# Fitting a helical minibinder to a phosphotransferase

This site on a phosphotransferase from Alphaproteobacteria posed a problem of mixed chemistry. Hydrophobic side chains lay among acids, bases and exposed loop backbone, so a binder had to cover the greasy patches without stranding the polar groups beside them. All structures and outcomes here were computed, and remain predictions untested by experiment.

Target sequence: MAGLYIITGAMAAGKSTVARALVERYDRAAHVGGDAFLHMIARGRAVMGPVLDAEAVSQLRLRQDIAMDTVRRFVGAGFTTVYQDILIGEDLIRITHELSDLQPRVVVLNPTVEVLSRRDQQRSKTGYNEGFPASVLSKALQQLTPRDGLWLDTSQMTVEDTVDAIISAYGTG

Starting binder, 69 residues: VIKILKELMKAKEKNFKSGNSSEILDELLDRIAEFKNGDDSGDEDKKLIKKEAKDLRDFIIIYAQDKQN

Backbone model:
Amino acid sequence: MAGLYIITGAMAAGKSTVARALVERYDRAAHVGGDAFLHMIARGRAVMGPVLDAEAVSQLRLRQDIAMDTVRRFVGAGFTTVYQDILIGEDLIRITHELSDLQPRVVVLNPTVEVLSRRDQQRSKTGYNEGFPASVLSKALQQLTPRDGLWLDTSQMTVEDTVDAIISAYGTG
Amino acid sequence: VIKILKELMKAKEKNFKSGNSSEILDELLDRIAEFKNGDDSGDEDKKLIKKEAKDLRDFIIIYAQDKQN
């Protein structure tokens, strides 16, 4: 059975970059990025307001469900699959449980707040700001998410160091 | 416990997109952690705290995705 990796972490933690590098270590591999499904919503995308909107929650669940379906199709076809998304707390627990038959190899990229902030500022489209700083998302990840799986402080690691650590922890498969 | 969480959620609404939002979100996370690790309250209080934590998590994830995209 082809392997499954789940990579989570805060914005600017390097999830997508690590996922792309990880798939390159396998002859048959697929990268399933959660943002792809958000971008598929061409019209009617829920807008976040001051109050949590039921439609926004419903669309979040929809994107996660489609991602899991996509993951199952690639693994079933014999592709090592790397699912990358922002999965915090009960969302990570739920998804690992729903995909438990695929024995997901969970990775949490947890660089320091300073590294998260710097990497975000170096991007053409910044996500963090004064009202929503990296410290908030990093704290949410760390406080709400069980310490299961491989937690890596990648602040001093290259992308290749990070992929080596993932493969060393879980093996090739 | 629940009263404090409800007041912070209300303050979050009032300060949406302002600089004060970060402090309110930070305090919400602290209070949820305190309540989760604190005294074994009644089952009803635990259910409400779990619901507020879920709502805050969903808010944070959706807001982060909106900011990225």

Each design was built on the best binder so far, the baseline, and compared with it.

## 1. Q68N

Binder Q68, at the end of helix 3, touched target M11 and hydrogen-bonded through its backbone to K125. The Q68N variant kept its predicted affinity, and the baseline stood. The shorter amide retained M11 and bonded to target D35 and R123 instead, apparently an even trade.

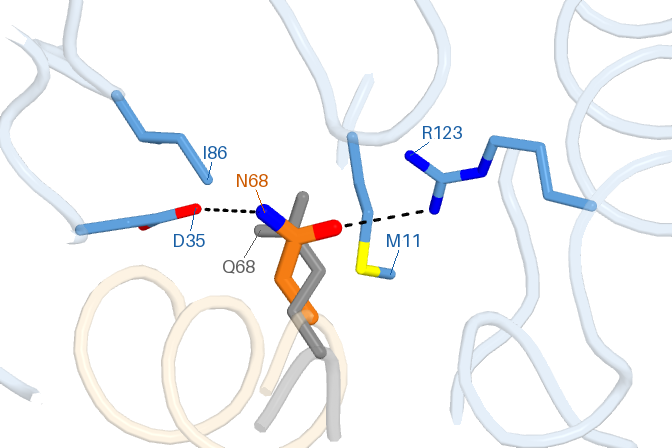
Q68N, with the old side chain gray, the new one orange, and target M11, D35 and R123 blue. Throughout, dashed lines are the polar contacts of just the one model drawn; some don't hold up in repeat predictions, and the text doesn't count them.

## 2. K50L+I61A+Q65Y

In binder helix 3, K50 had no lasting partner, I61 rested against target L60 and I88, and Q65 hydrogen-bonded to target R63. The variant's predicted affinity was maintained, leaving the baseline unchanged. Neither leucine nor alanine engaged the target steadily, but tyrosine lay against target D35, L38 and R63 and bonded to the G34 and D35 backbone. Its gains may have offset the lost isoleucine packing.

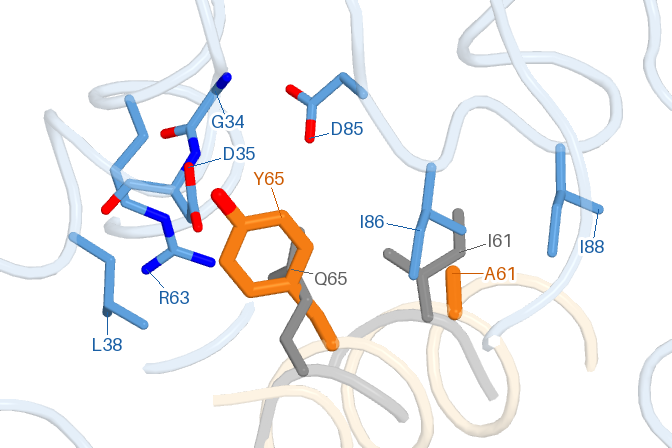
Q65Y and I61A with target G34, D35, L38, R63 and I88.

## 3. D26I

Binder D26, in helix 2, formed a salt bridge with target K139. With D26I in the binder, predicted affinity rose, and this became the baseline. Isoleucine lay against both V136 and K139 of the target. An exposed salt bridge often earns little in water, so covering valine and the lysine's aliphatic stem was probably worth more.

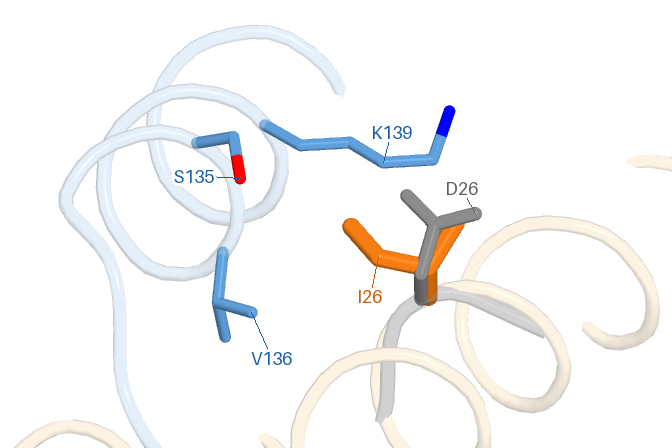
D26I beside target S135, V136 and K139.

## 4. F59A

Binder F59, in helix 3, leaned on target M48. The F59A variant lost predicted affinity and was dropped. Alanine still reached M48, but binder K12 lost its hydrogen bond to the target P50 backbone, and binder E13 and F16 shed contacts with the same loop. The ring may have helped seat that loop against the binder.

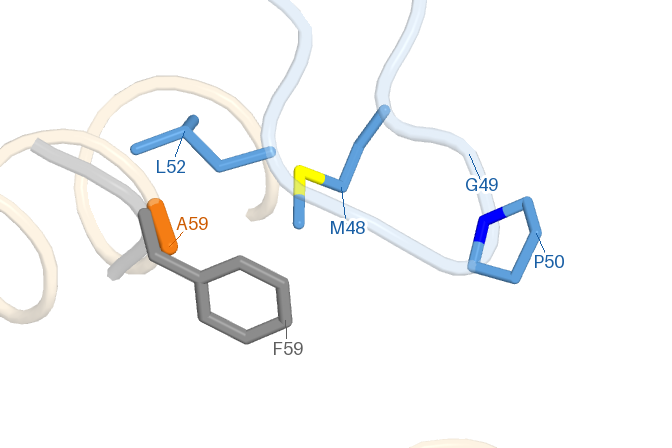
F59A beside target M48, G49, P50 and L52.

## 5. S21P

Binder S21, early in helix 2, hydrogen-bonded to the backbone of target G131. The S21P variant's computed affinity decreased, so serine stayed. Proline still touched G131 but could not donate a hydrogen bond, and its rigid ring may also have disturbed the local fit.

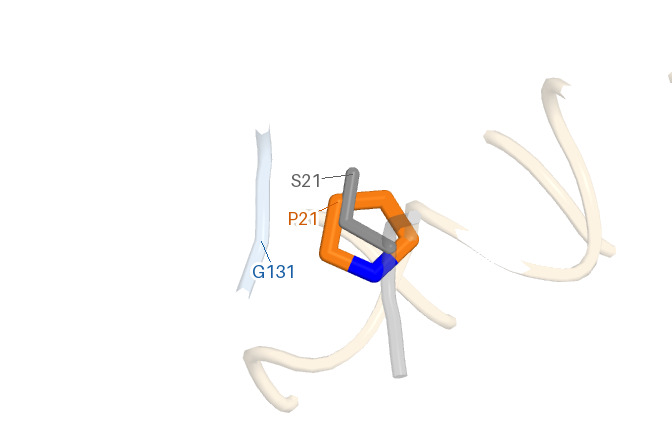
S21P opposite target G131.

## 6. D58K+Q68Y

In helix 3, binder D58 touched target L52 near the like-charged D91, while binder Q68 touched target M11. With both replacements, predicted affinity fell sharply, and neither was kept. Yet lysine formed a salt bridge with target D91, and tyrosine added contact with target R123 and a bond to the A12 backbone. These attractive contacts did not explain the loss, which could not be assigned to either replacement.

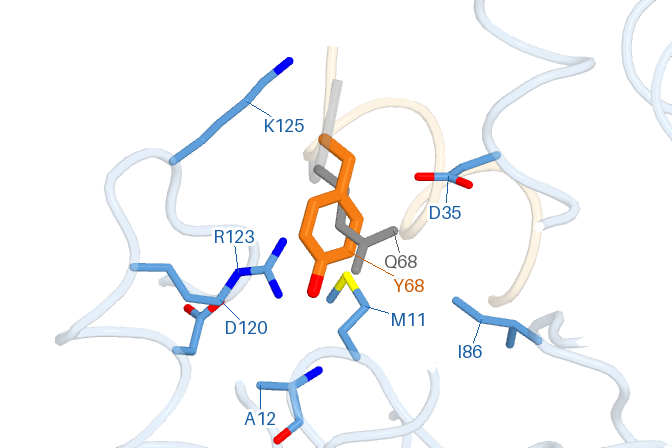
Q68Y among target M11, A12, R123 and K125.

## 7. I60K+I61V+Q65Y

Binder I60 sat against target F132, L137 and A140. Its helix 3 neighbour I61 met target L60 and I88, and binder Q65 bonded to target R63. The variant suffered a large loss of predicted affinity and was discarded. Its placement on the target was too uncertain to read contacts. Forcing a charged lysine into a hydrophobic patch was a plausible cause, though I60K was never tried alone.

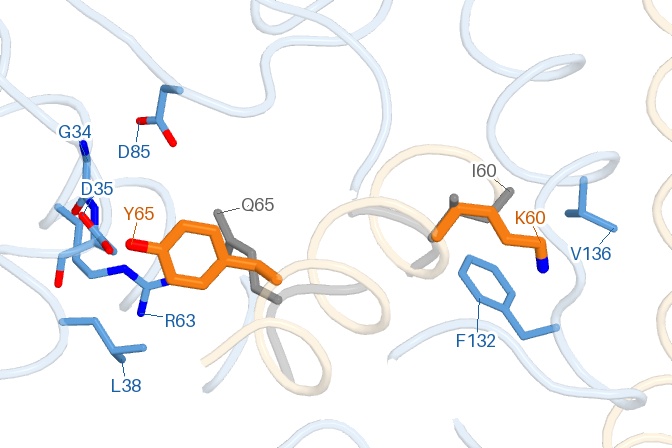
Q65Y and I60K with target D35, R63, F132 and V136.

## 8. I62L

Binder I62, in helix 3, nestled among target M48, A56, V57 and L60. The I62L variant's modelled affinity was maintained, and the baseline stood. Leucine reached the same residues, suggesting that this pocket accepted either branching pattern.

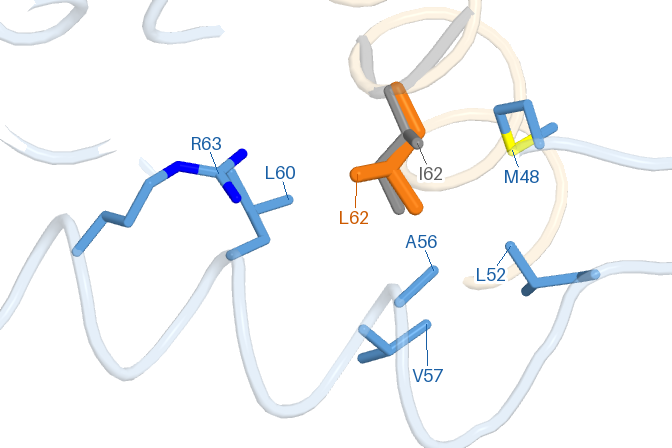
I62L among target M48, A56, V57 and L60.

## 9. I60L+Q68N

Binder I60 contacted target F132, L137 and A140, and binder Q68 contacted target M11. With I60L+Q68N, predicted affinity held, and the pair was not adopted. Leucine retained only F132, while asparagine again bonded to target D35 and R123. Since Q68N alone had been neutral earlier, leucine seemed an adequate substitute.

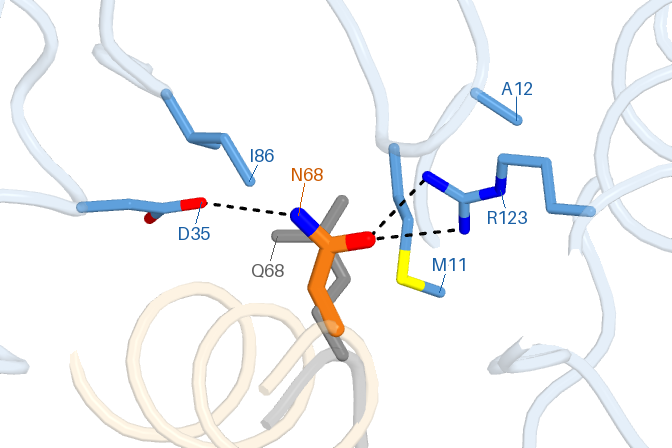
Q68N near target M11, D35 and R123.

## 10. F16V+I61E

Binder F16, in a loop, covered target M48, G49 and P50, while binder I61 met target L60 and I88. The variant kept its predicted affinity without displacing the baseline. Valine reached only P50. Glutamate hydrogen-bonded to target Q64 and the I88 backbone, perhaps compensating for lost packing and its closeness to the target's acidic D91.

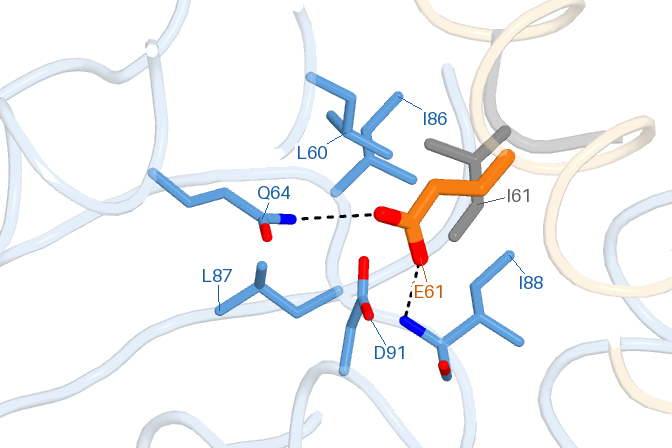
I61E among target L60, Q64, I88 and D91.

## 11. E13F

Binder E13, in helix 1, lay against target P50 and V51. The E13F variant's predicted affinity decreased steeply, so glutamate stayed. The ring met target V51 and L52 instead, binder K12 lost its bond to target P50, and binder F16 left target M48 and G49. The extra bulk probably upset the fit along this loop.

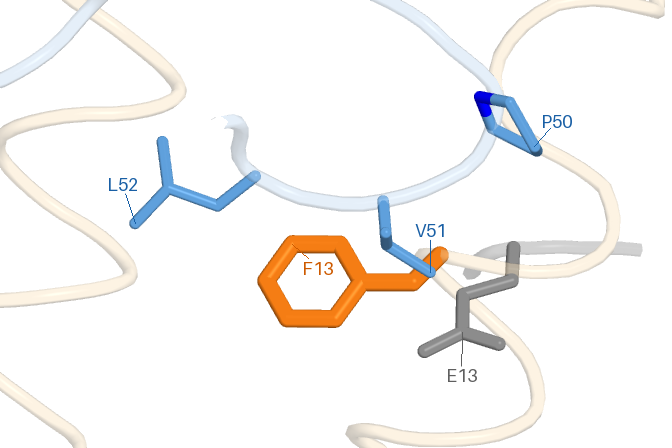
E13F beside target P50, V51 and L52.

## 12. I26T+D58V+F59Y

Binder I26 covered target V136 and K139, while binder D58 and F59 touched target L52 and M48, respectively. With these replacements, computed affinity fell, and none was retained. Threonine lost V136, valine added target V57, and tyrosine kept M48. Binder K12 again lost its bond to target P50. Poorer packing at position 26 would fit design 3, but any of the replacements could have contributed.

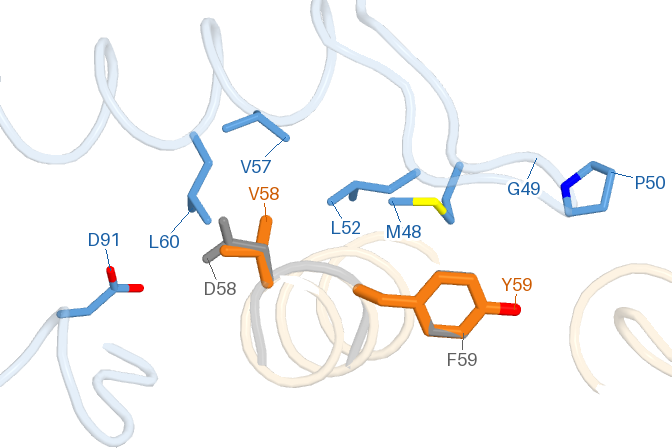
D58V and F59Y near target M48, L52 and V57.

## 13. S22G+I62L+Y63L

Binder S22, in helix 2, bonded to the backbone of target E130 and G131 and touched P133. Binder I62 occupied the pocket beside target M48, and binder Y63 touched target M48 and F132. The variant gained predicted affinity and became the baseline.

Glycine kept only the backbone bond to G131, binder L62 stayed in its pocket, and binder L63 retained F132. Binder F59 and I60 picked up target L52 and V136, respectively. Smaller side chains may have let the helices settle better. I62L alone had been neutral, which pointed toward the other replacements or the combination.

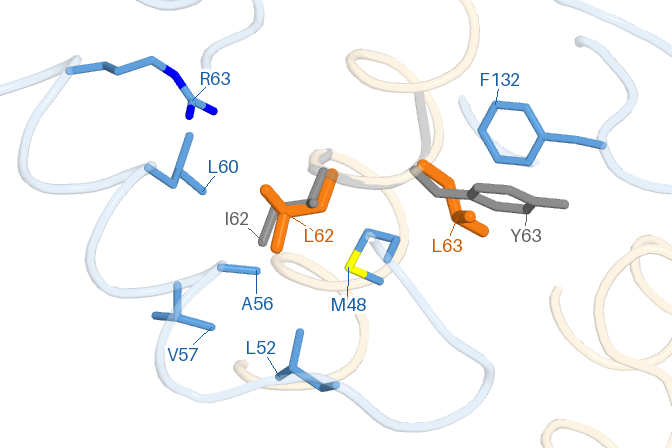
I62L and Y63L with target M48, A56, L60 and F132.

## 14. S21P+Q68N

Binder S21 still bonded to the target G131 backbone, and binder Q68 still touched target M11. The variant's predicted affinity decreased, and the baseline stood. Asparagine bonded to target R123 and K125, while proline touched G131 without a hydrogen bond. The earlier single replacements made proline the likelier cause.

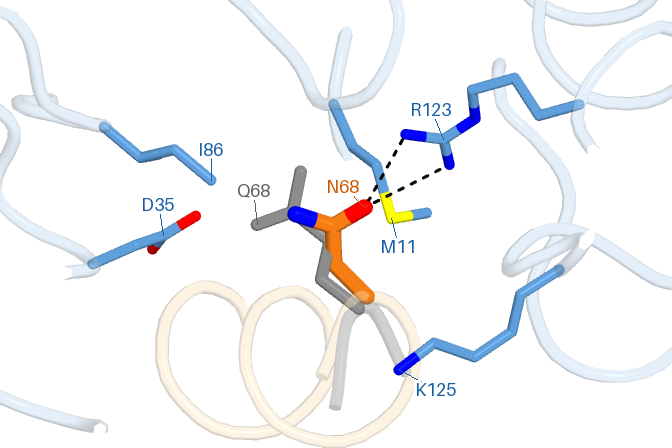
Q68N with target M11, R123 and K125.

## 15. R57K+Q65K

In helix 3, binder R57 paired with target D91 near the like-charged R61, and binder Q65 bonded to target R63. With both lysines in place, predicted affinity rose, giving a new baseline. Binder K57 preserved the D91 salt bridge, while binder K65 formed new ones with target D35 and D85. Binder D66 gained a bond to the target M48 backbone, and binder S21 lost its bond to target G131. Matching the acidic pair was a plausible source of the gain, although neither lysine was tested alone.

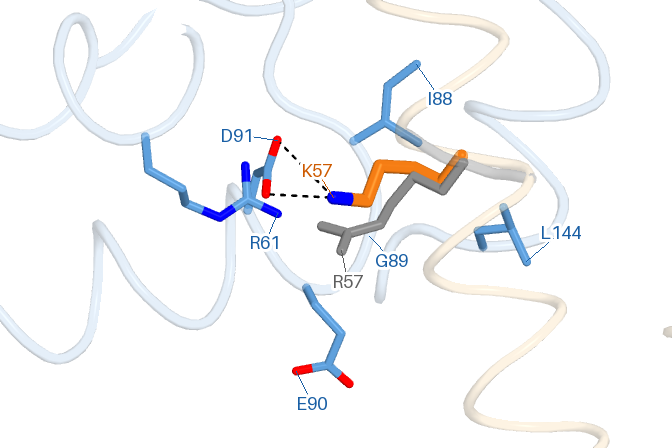
R57K among target R61, I88, D91 and L144.

## What the predictions favor

The best binder was design 15, which carried S22G+D26I+R57K+I62L+Y63L+Q65K. It had a confidently modelled interface and was predicted to bind far better than the start.

Final sequence: VIKILKELMKAKEKNFKSGNSGEILIELLDRIAEFKNGDDSGDEDKKLIKKEAKDLKDFIILLAKDKQN

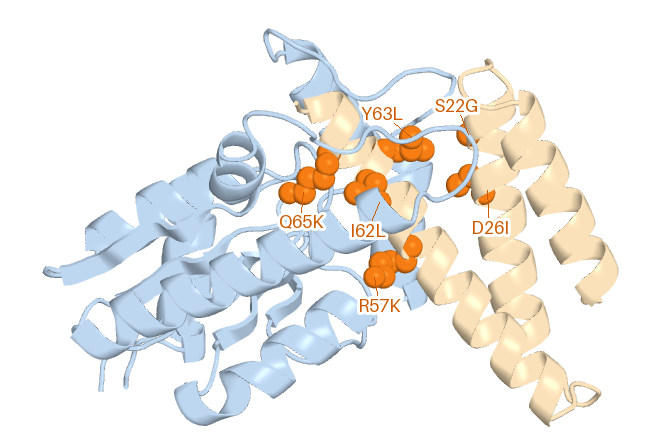
The final complex, with the target pale blue, the binder pale orange, and side chains that differ from the start as orange spheres.

The predictions favored a hydrophobic centre: isoleucine at binder position 26 against target V136 and K139, phenylalanine at 59 by target M48, and aliphatic side chains at 60, 62 and 63 against the target surfaces around F132 and M48. Around it, the best binder placed lysines at 57 and 65 opposite target acids, and glycine at 22 against the target G131 backbone. Binder position 61 tolerated varied chemistry in combination, and 68 accepted either amide.

They disfavored proline at binder position 21, phenylalanine at 13, alanine at 59, and the combinations containing lysine at 58 or 60. They also favored leaving the fit along the target's P50 loop intact, since every design seen to lose the bond from binder K12 to that loop also lost predicted affinity.